Design review of a minibinder for a Fis family transcriptional regulator

The target was a Fis family transcriptional regulator from Bacillus.

Target sequence: MGAAEHQYKEIILTNGGVCLVDEEDFYYLSKFKWHKRKSDGYVARTVYDKGNFKTIRMHREILKPPPELVVDHINRDKLDNRRENLRIATRSQNTANSIKPSTNKSGYKGVHYRKDQRKWRACIRVNQKNISLGQYDDPEKAARAYNKAAVEYFGEYARLNELPKEDE

Starting binder sequence: MDKELRRALRVLIFLAREENSPDADAFIDFLEPLMLIMSEEEQNRFKNALVKALKKGKVTSENALEAGKKILEAAGIDIEEFAKKISQ

Here is the predicted structure of the unmutated complex.
Amino acid sequence: MGAAEHQYKEIILTNGGVCLVDEEDFYYLSKFKWHKRKSDGYVARTVYDKGNFKTIRMHREILKPPPELVVDHINRDKLDNRRENLRIATRSQNTANSIKPSTNKSGYKGVHYRKDQRKWRACIRVNQKNISLGQYDDPEKAARAYNKAAVEYFGEYARLNELPKEDE
Amino acid sequence: MDKELRRALRVLIFLAREENSPDADAFIDFLEPLMLIMSEEEQNRFKNALVKALKKGKVTSENALEAGKKILEAAGIDIEEFAKKISQ
Repeated sequence: MGAAEHQYKEIILTNGGVCLVDEEDFYYLSKFKWHKRKSDGYVARTVYDKGNFKTIRMHREILKPPPELVVDHINRDKLDNRRENLRIATRSQNTANSIKPSTNKSGYKGVHYRKDQRKWRACIRVNQKNISLGQYDDPEKAARAYNKAAVEYFGEYARLNELPKEDE
Repeated sequence: MDKELRRALRVLIFLAREENSPDADAFIDFLEPLMLIMSEEEQNRFKNALVKALKKGKVTSENALEAGKKILEAAGIDIEEFAKKISQ
């Protein structure tokens, strides 16, 4: 075994699987329980203090960037939190590194691409009527409009699109 | 997890996300591990309270965080105690 390589450890996530951290960070990080967020895949933990919830993200806890900057996963594996895979970046740089599925089929309920308008249209069917919810440059924005309308029309019976968090 | 609870939870999460605040985002993050450690009885109480609040229109994109806290409390869930179990 090459002891000169970056020695790493695995931290078991409470909702299944593991993430990678450097051995030097393992002792501190292992004092807490971590999970993989379903919304965006980041490893995080939640604290509750004096009525306020706070999310602590492992990659930010490791690098402790200035508040206005983010931490980027170089190889895009959000479960790989070794320092060699992390870098401090601007939000623009982080967005450029992310991969979004490139598909003409939206995969979102109620969302269709309109080639003649070069926009994504959101629609919801209520009482056999198709109600337009607008046009958007981004299929996720159209999907959010659908979800909002679905809640208003169907309440607890709404079947919502699963959407990532917009700004991380 | 119960299908009705799953659907109701999706609605709560959507509304909390539309509230668009750091506290609401952290509340959403709390809900996932919470479901993993709640007893079946606790989940049923939470489901019943949540479904009732949603049907009455008491949960909105402007109050989802506070409504969510009240629903958990009404279900007999000690938020502080469970948050410690989740994170420590």

Every structure and outcome here came from computational prediction, and none was measured in an experiment.

The first variant combined the binder mutations D23→E and V51→K and gave a predicted gain. On helix 2, D23 had only grazed target N52 and F53, whereas E23 packed against both and hydrogen-bonded to the F53 backbone, probably thanks to its extra methylene. On helix 3, K51 gave up valine's marginal contact with target E156, and elsewhere binder L36 lost its packing on target N15. The new contacts pointed to E23, although the two mutations were not separated. Both were carried forward as the working design.

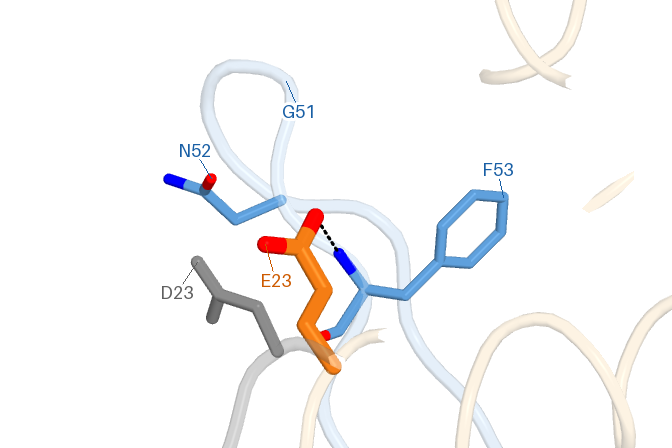
D23→E beside target G51, N52 and F53, with the old side chain in gray, the new one in orange and target residues in blue. These views use one predicted model apiece and draw its polar contacts as dashes; a bond that most other predictions lack is treated as absent in the text.

Pairing E23→F with K85→R produced a predicted loss against the working design. F23 still lay against target N52 but lost both the packing and the hydrogen bond with F53, and the binder shifted position. A phenylalanine side chain has no polar group to replace that bond. On helix 5, R85 kept the hydrogen bond to target K33, which came from the binder's backbone.

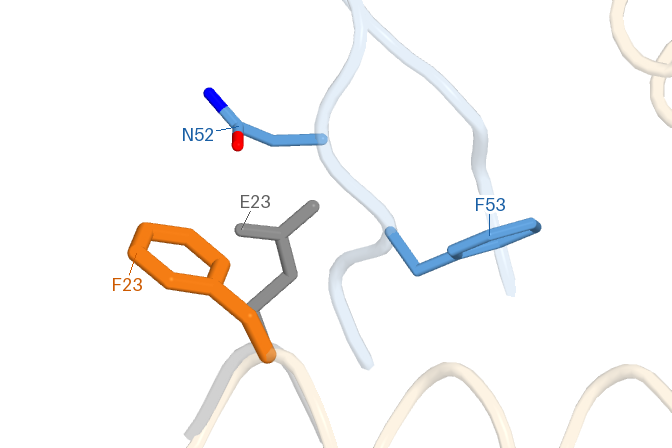
E23→F with target N52 and F53, the old binder overlaid on the new pose.

E23→Y with E32→Y also came out as a predicted loss. Despite its hydroxyl, Y23 retained only the contact with target N52. Farther along helix 2, Y32 packed against target K38 as glutamate had, but could not form the salt bridge. Each mutation removed a polar interaction, so either could have contributed.

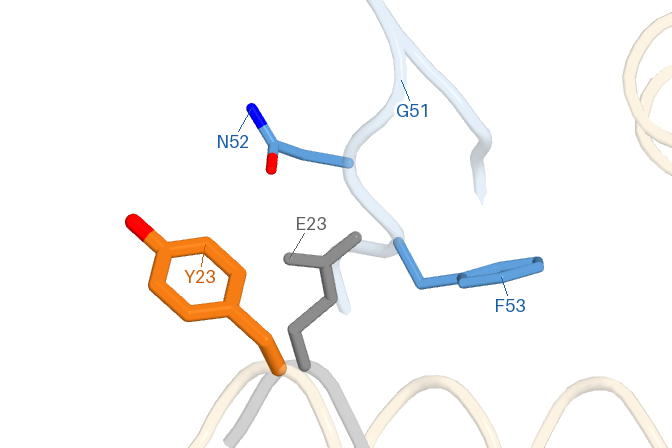
E23→Y alongside target G51, N52 and F53.

On helix 4, L65→K alone led to a predicted loss. Leucine had brushed target F53, while lysine found no lasting partner on the target. Binder K69 picked up packing on target Y48, but binder E23 stopped packing on F53. A charge at position 65 may have disturbed the nonpolar surroundings of that target ring.

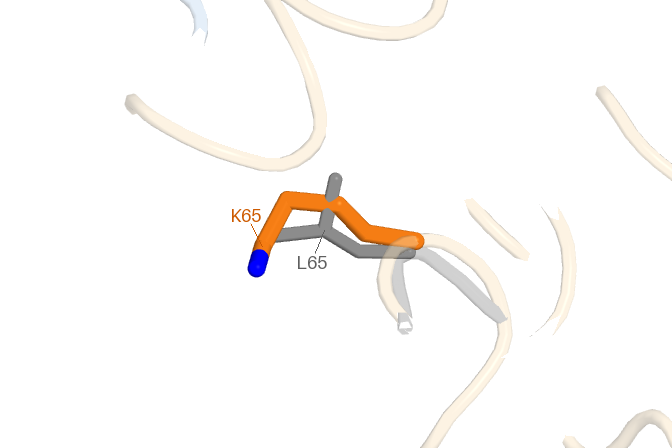
L65→K, with the old binder superimposed on the new pose and no target residue near enough to draw.

The helix 2 mutation F27→L was a predicted loss as well. Both side chains packed against target F53, so the contacts alone did not explain the result. The larger, flat phenylalanine may have fitted the target ring better or given more support to its binder neighbors.

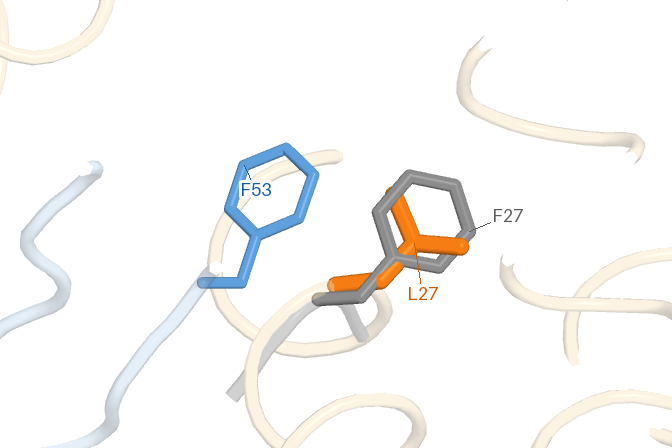
F27→L next to target F53, with the old binder aligned to the new pose.

A16→L on helix 1 and Q43→K on helix 3 together left the prediction essentially unchanged. Neither position made steady contact with the target before or after, consistent with the neutral result. The pair was not adopted.

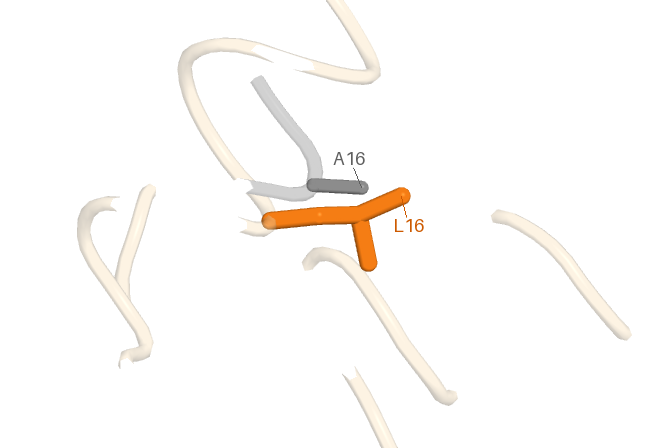
A16→L, with no target residue close enough to show.

Combining L65→F and K69→I on helix 4 caused a large predicted loss. In the working design, L65 lightly touched target F53, while K69 packed on that ring and hydrogen-bonded to the backbone of target G51. The variant could not be placed reliably on the target, leaving its contacts unknown. Isoleucine cannot supply lysine's side-chain hydrogen bond, and phenylalanine might have crowded the site, but neither explanation was tested alone.

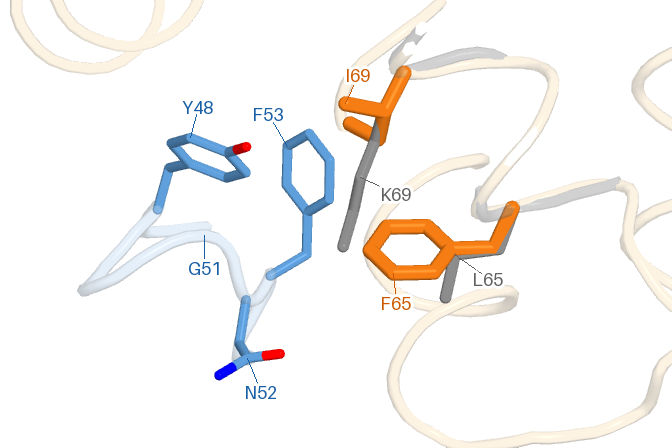
K69→I and L65→F with target Y48, G51, N52 and F53, the variant overlaid on the earlier design's pose.

A large predicted loss also followed A26→G with A83→V. On helix 2, A26 had nestled against target F53 and K54, and on helix 5, A83 had just reached target T46 and Y48. No trustworthy arrangement of the complex emerged for this variant. Glycine removes a packing methyl group and tends to loosen helices, while valine adds branched bulk, so either mutation might have spoiled the fit.

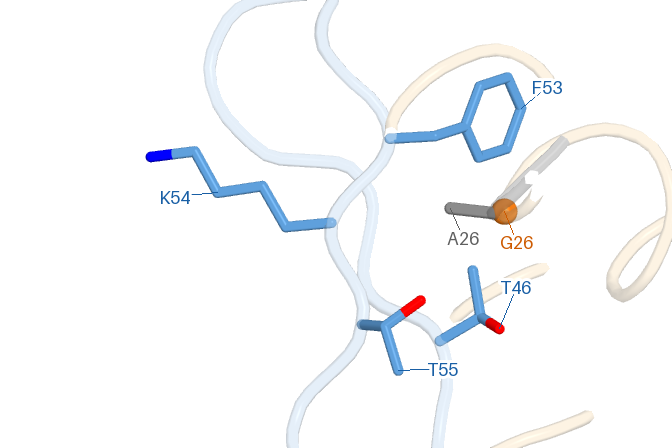
A26→G with target T46, F53, K54 and T55, the variant superimposed on the earlier design's pose.

E23→D together with I79→V resulted in a large predicted loss. Returning to aspartate removed the hydrogen bond and left only a faint contact with target F53. On helix 5, V79 still packed against target Y48 and F53, though with one carbon fewer, and binder D29 gained packing on target T55. Shortening two side chains around the same target ring plausibly loosened the fit, but their shares in the loss were unresolved.

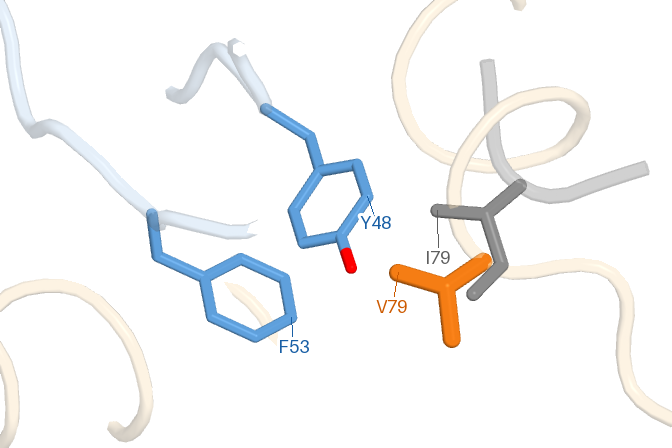
I79→V beside target Y48 and F53.

F30→G, on helix 2, gave a predicted loss. Phenylalanine had packed against target F53, whereas glycine made only a glancing contact with target T46. The missing nonpolar surface was a likely cause, perhaps compounded by a more flexible helix.

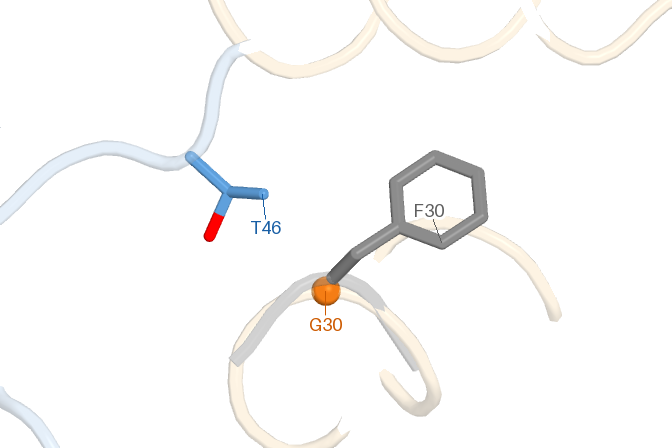
F30→G near target T46, with the old binder overlaid on the new pose.

The double charge reversal E73→R and E80→R ended in a predicted loss. On helix 4, position 73 went from having no stable target contact to hydrogen-bonding with target Y48. On helix 5, however, R80 barely reached that tyrosine, against which E80 had packed. The weaker packing or the shift toward positive charge, near a target region rich in lysine and arginine, may have outweighed the new bond.

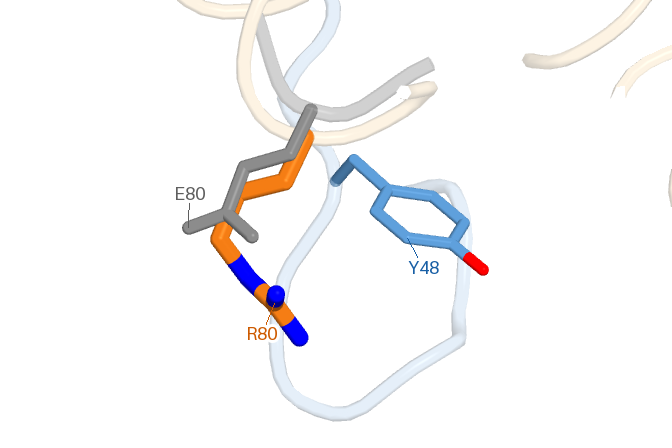
E80→R next to target Y48.

With F30→I, the prediction stayed about level. Isoleucine preserved the packing on target F53 and added packing on target T46. Set beside the glycine result, this suggested that position 30 needed nonpolar bulk but not necessarily an aromatic ring. The working design kept F30.

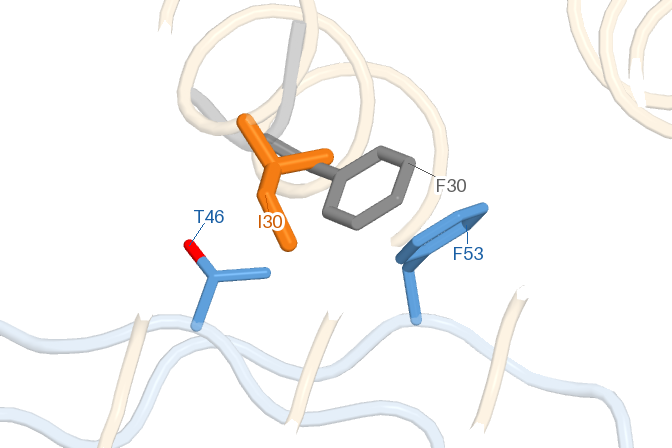
F30→I with target T46 and F53, the old binder aligned to the new pose.

P22→E and K85→E together yielded a predicted gain. On helix 2, proline had made no steady target contact, while E22 formed a salt bridge with target R57. E85 kept the same backbone hydrogen bond to target K33. Both mutations made the binder more negative, which may have suited this basic surface, so the gain could not be assigned to the salt bridge alone. Both entered the working design.

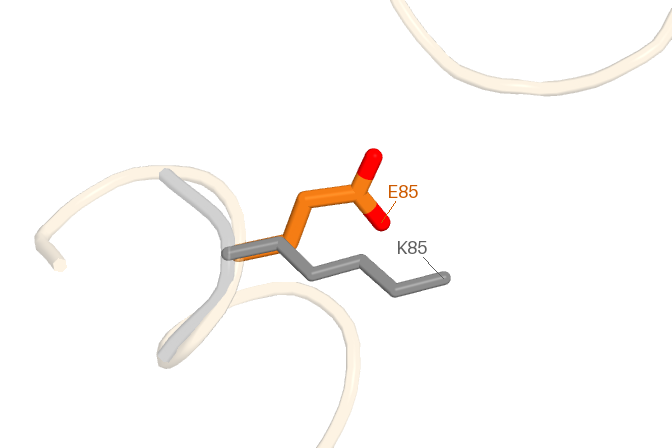
K85→E, with no target residue near enough to be drawn.

Made on this updated design, E23→S brought a large predicted loss. Serine retained the hydrogen bond to the backbone of target F53 but lost glutamate's packing on N52 and F53. New packing elsewhere, of binder F30, E32 and L65 on target T46, K38 and F53 respectively, did not compensate. This single mutation suggested that the hydrogen bond was not enough, and that position 23 also needed the length to lie along the target strand.

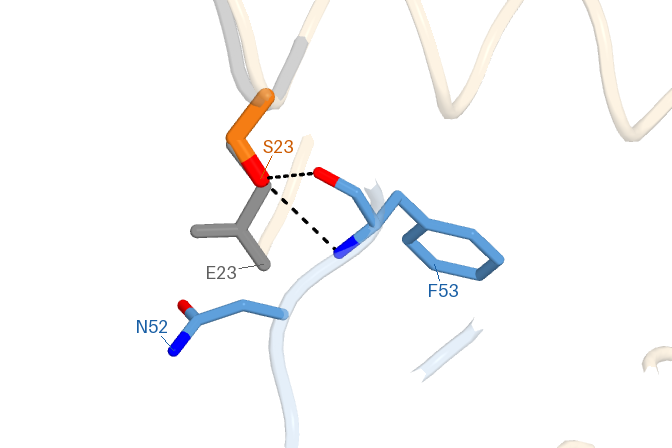
E23→S beside target N52 and F53, with the old binder superimposed on the new pose.

E22→Q registered a predicted loss. The salt bridge to target R57 disappeared, and glutamine established no lasting contact in its place. Because the two side chains are nearly the same size, the negative charge was the likely advantage of glutamate here.

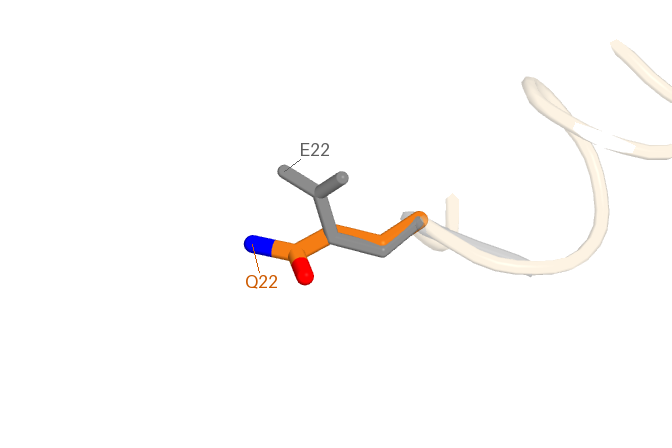
E22→Q, with the old binder overlaid on the new pose and no target residue close enough to show.

For P33→L on helix 2, the result was a predicted gain. Proline had touched target H35 in the starting complex but had no steady contact in the working design, whereas leucine packed against that histidine. Leucine offers a longer nonpolar side chain and restores the backbone NH that proline lacks, so better packing and a more regular helix could both have helped. L33 joined the working design.

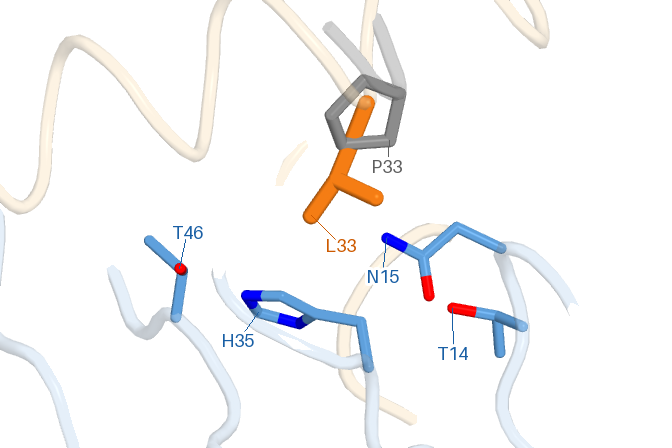
P33→L with target T14, N15, H35 and T46, the old binder aligned to the new pose.

A83→Y on helix 5 produced a predicted loss. Alanine had by then been packing on target Y48, and tyrosine spread across target T46, V47 and Y48. At the same time, binder S87 lost its hydrogen bond to target R45. The larger ring may have displaced the end of the helix, costing more than the wider contact returned.

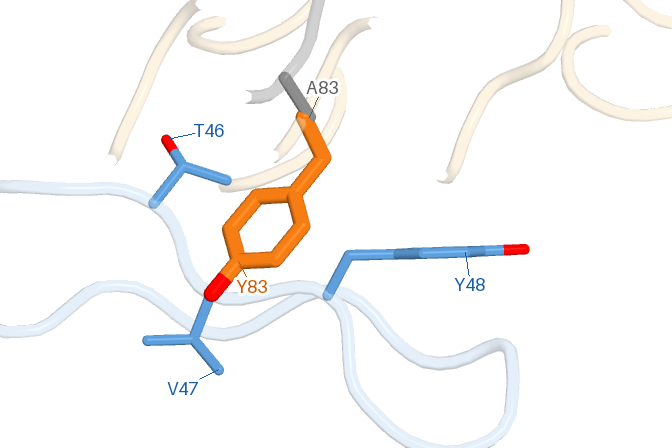
A83→Y alongside target T46, V47 and Y48.

The best design overall carried P22→E, D23→E, P33→L, V51→K and K85→E. It showed a large predicted gain over the start, and its interface was modelled with confidence.

Final binder sequence: MDKELRRALRVLIFLAREENSEEADAFIDFLELLMLIMSEEEQNRFKNALKKALKKGKVTSENALEAGKKILEAAGIDIEEFAKEISQ

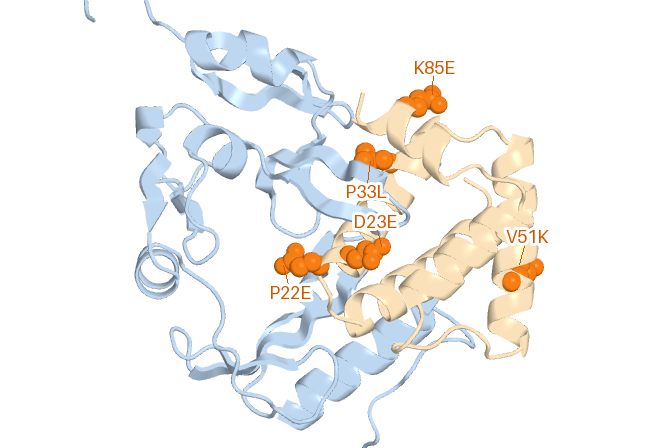
The whole final complex, with the target in pale blue, the binder in pale orange and the side chains that differ from the start as orange spheres.

The predictions favored a binder that surrounded target F53, using E23, A26, F27 and F30 from helix 2, K69 from helix 4 and I79 from helix 5. At position 23, glutamate was the only residue tried that both packed along the target strand and hydrogen-bonded to its backbone. Phenylalanine was preferred to leucine at 27, position 30 accepted either phenylalanine or isoleucine, and nearby position 65 did better with leucine than lysine. The case for keeping A26, K69 and I79 was less direct, resting on their contacts and on large predicted losses in paired mutations.

Around that center, the favored binder had leucines at 33 and 36 against target H35 and N15, and placed I79, E80 and a small A83 against target Y48. Its E85 and S87 held target K33 through backbone hydrogen bonds, with S87 also bonding to target R45 and T46. Acidic side chains appeared to suit the basic surface: binder D29 paired with target R37, and glutamate outperformed glutamine at 22, although its salt bridge to target R57 was not among the final model's contacts. The predictions argued against short or aromatic residues at 23, glycine on the contact face of helix 2, swapping the glutamates at 73 and 80 together for arginine, and a bulky ring at 83.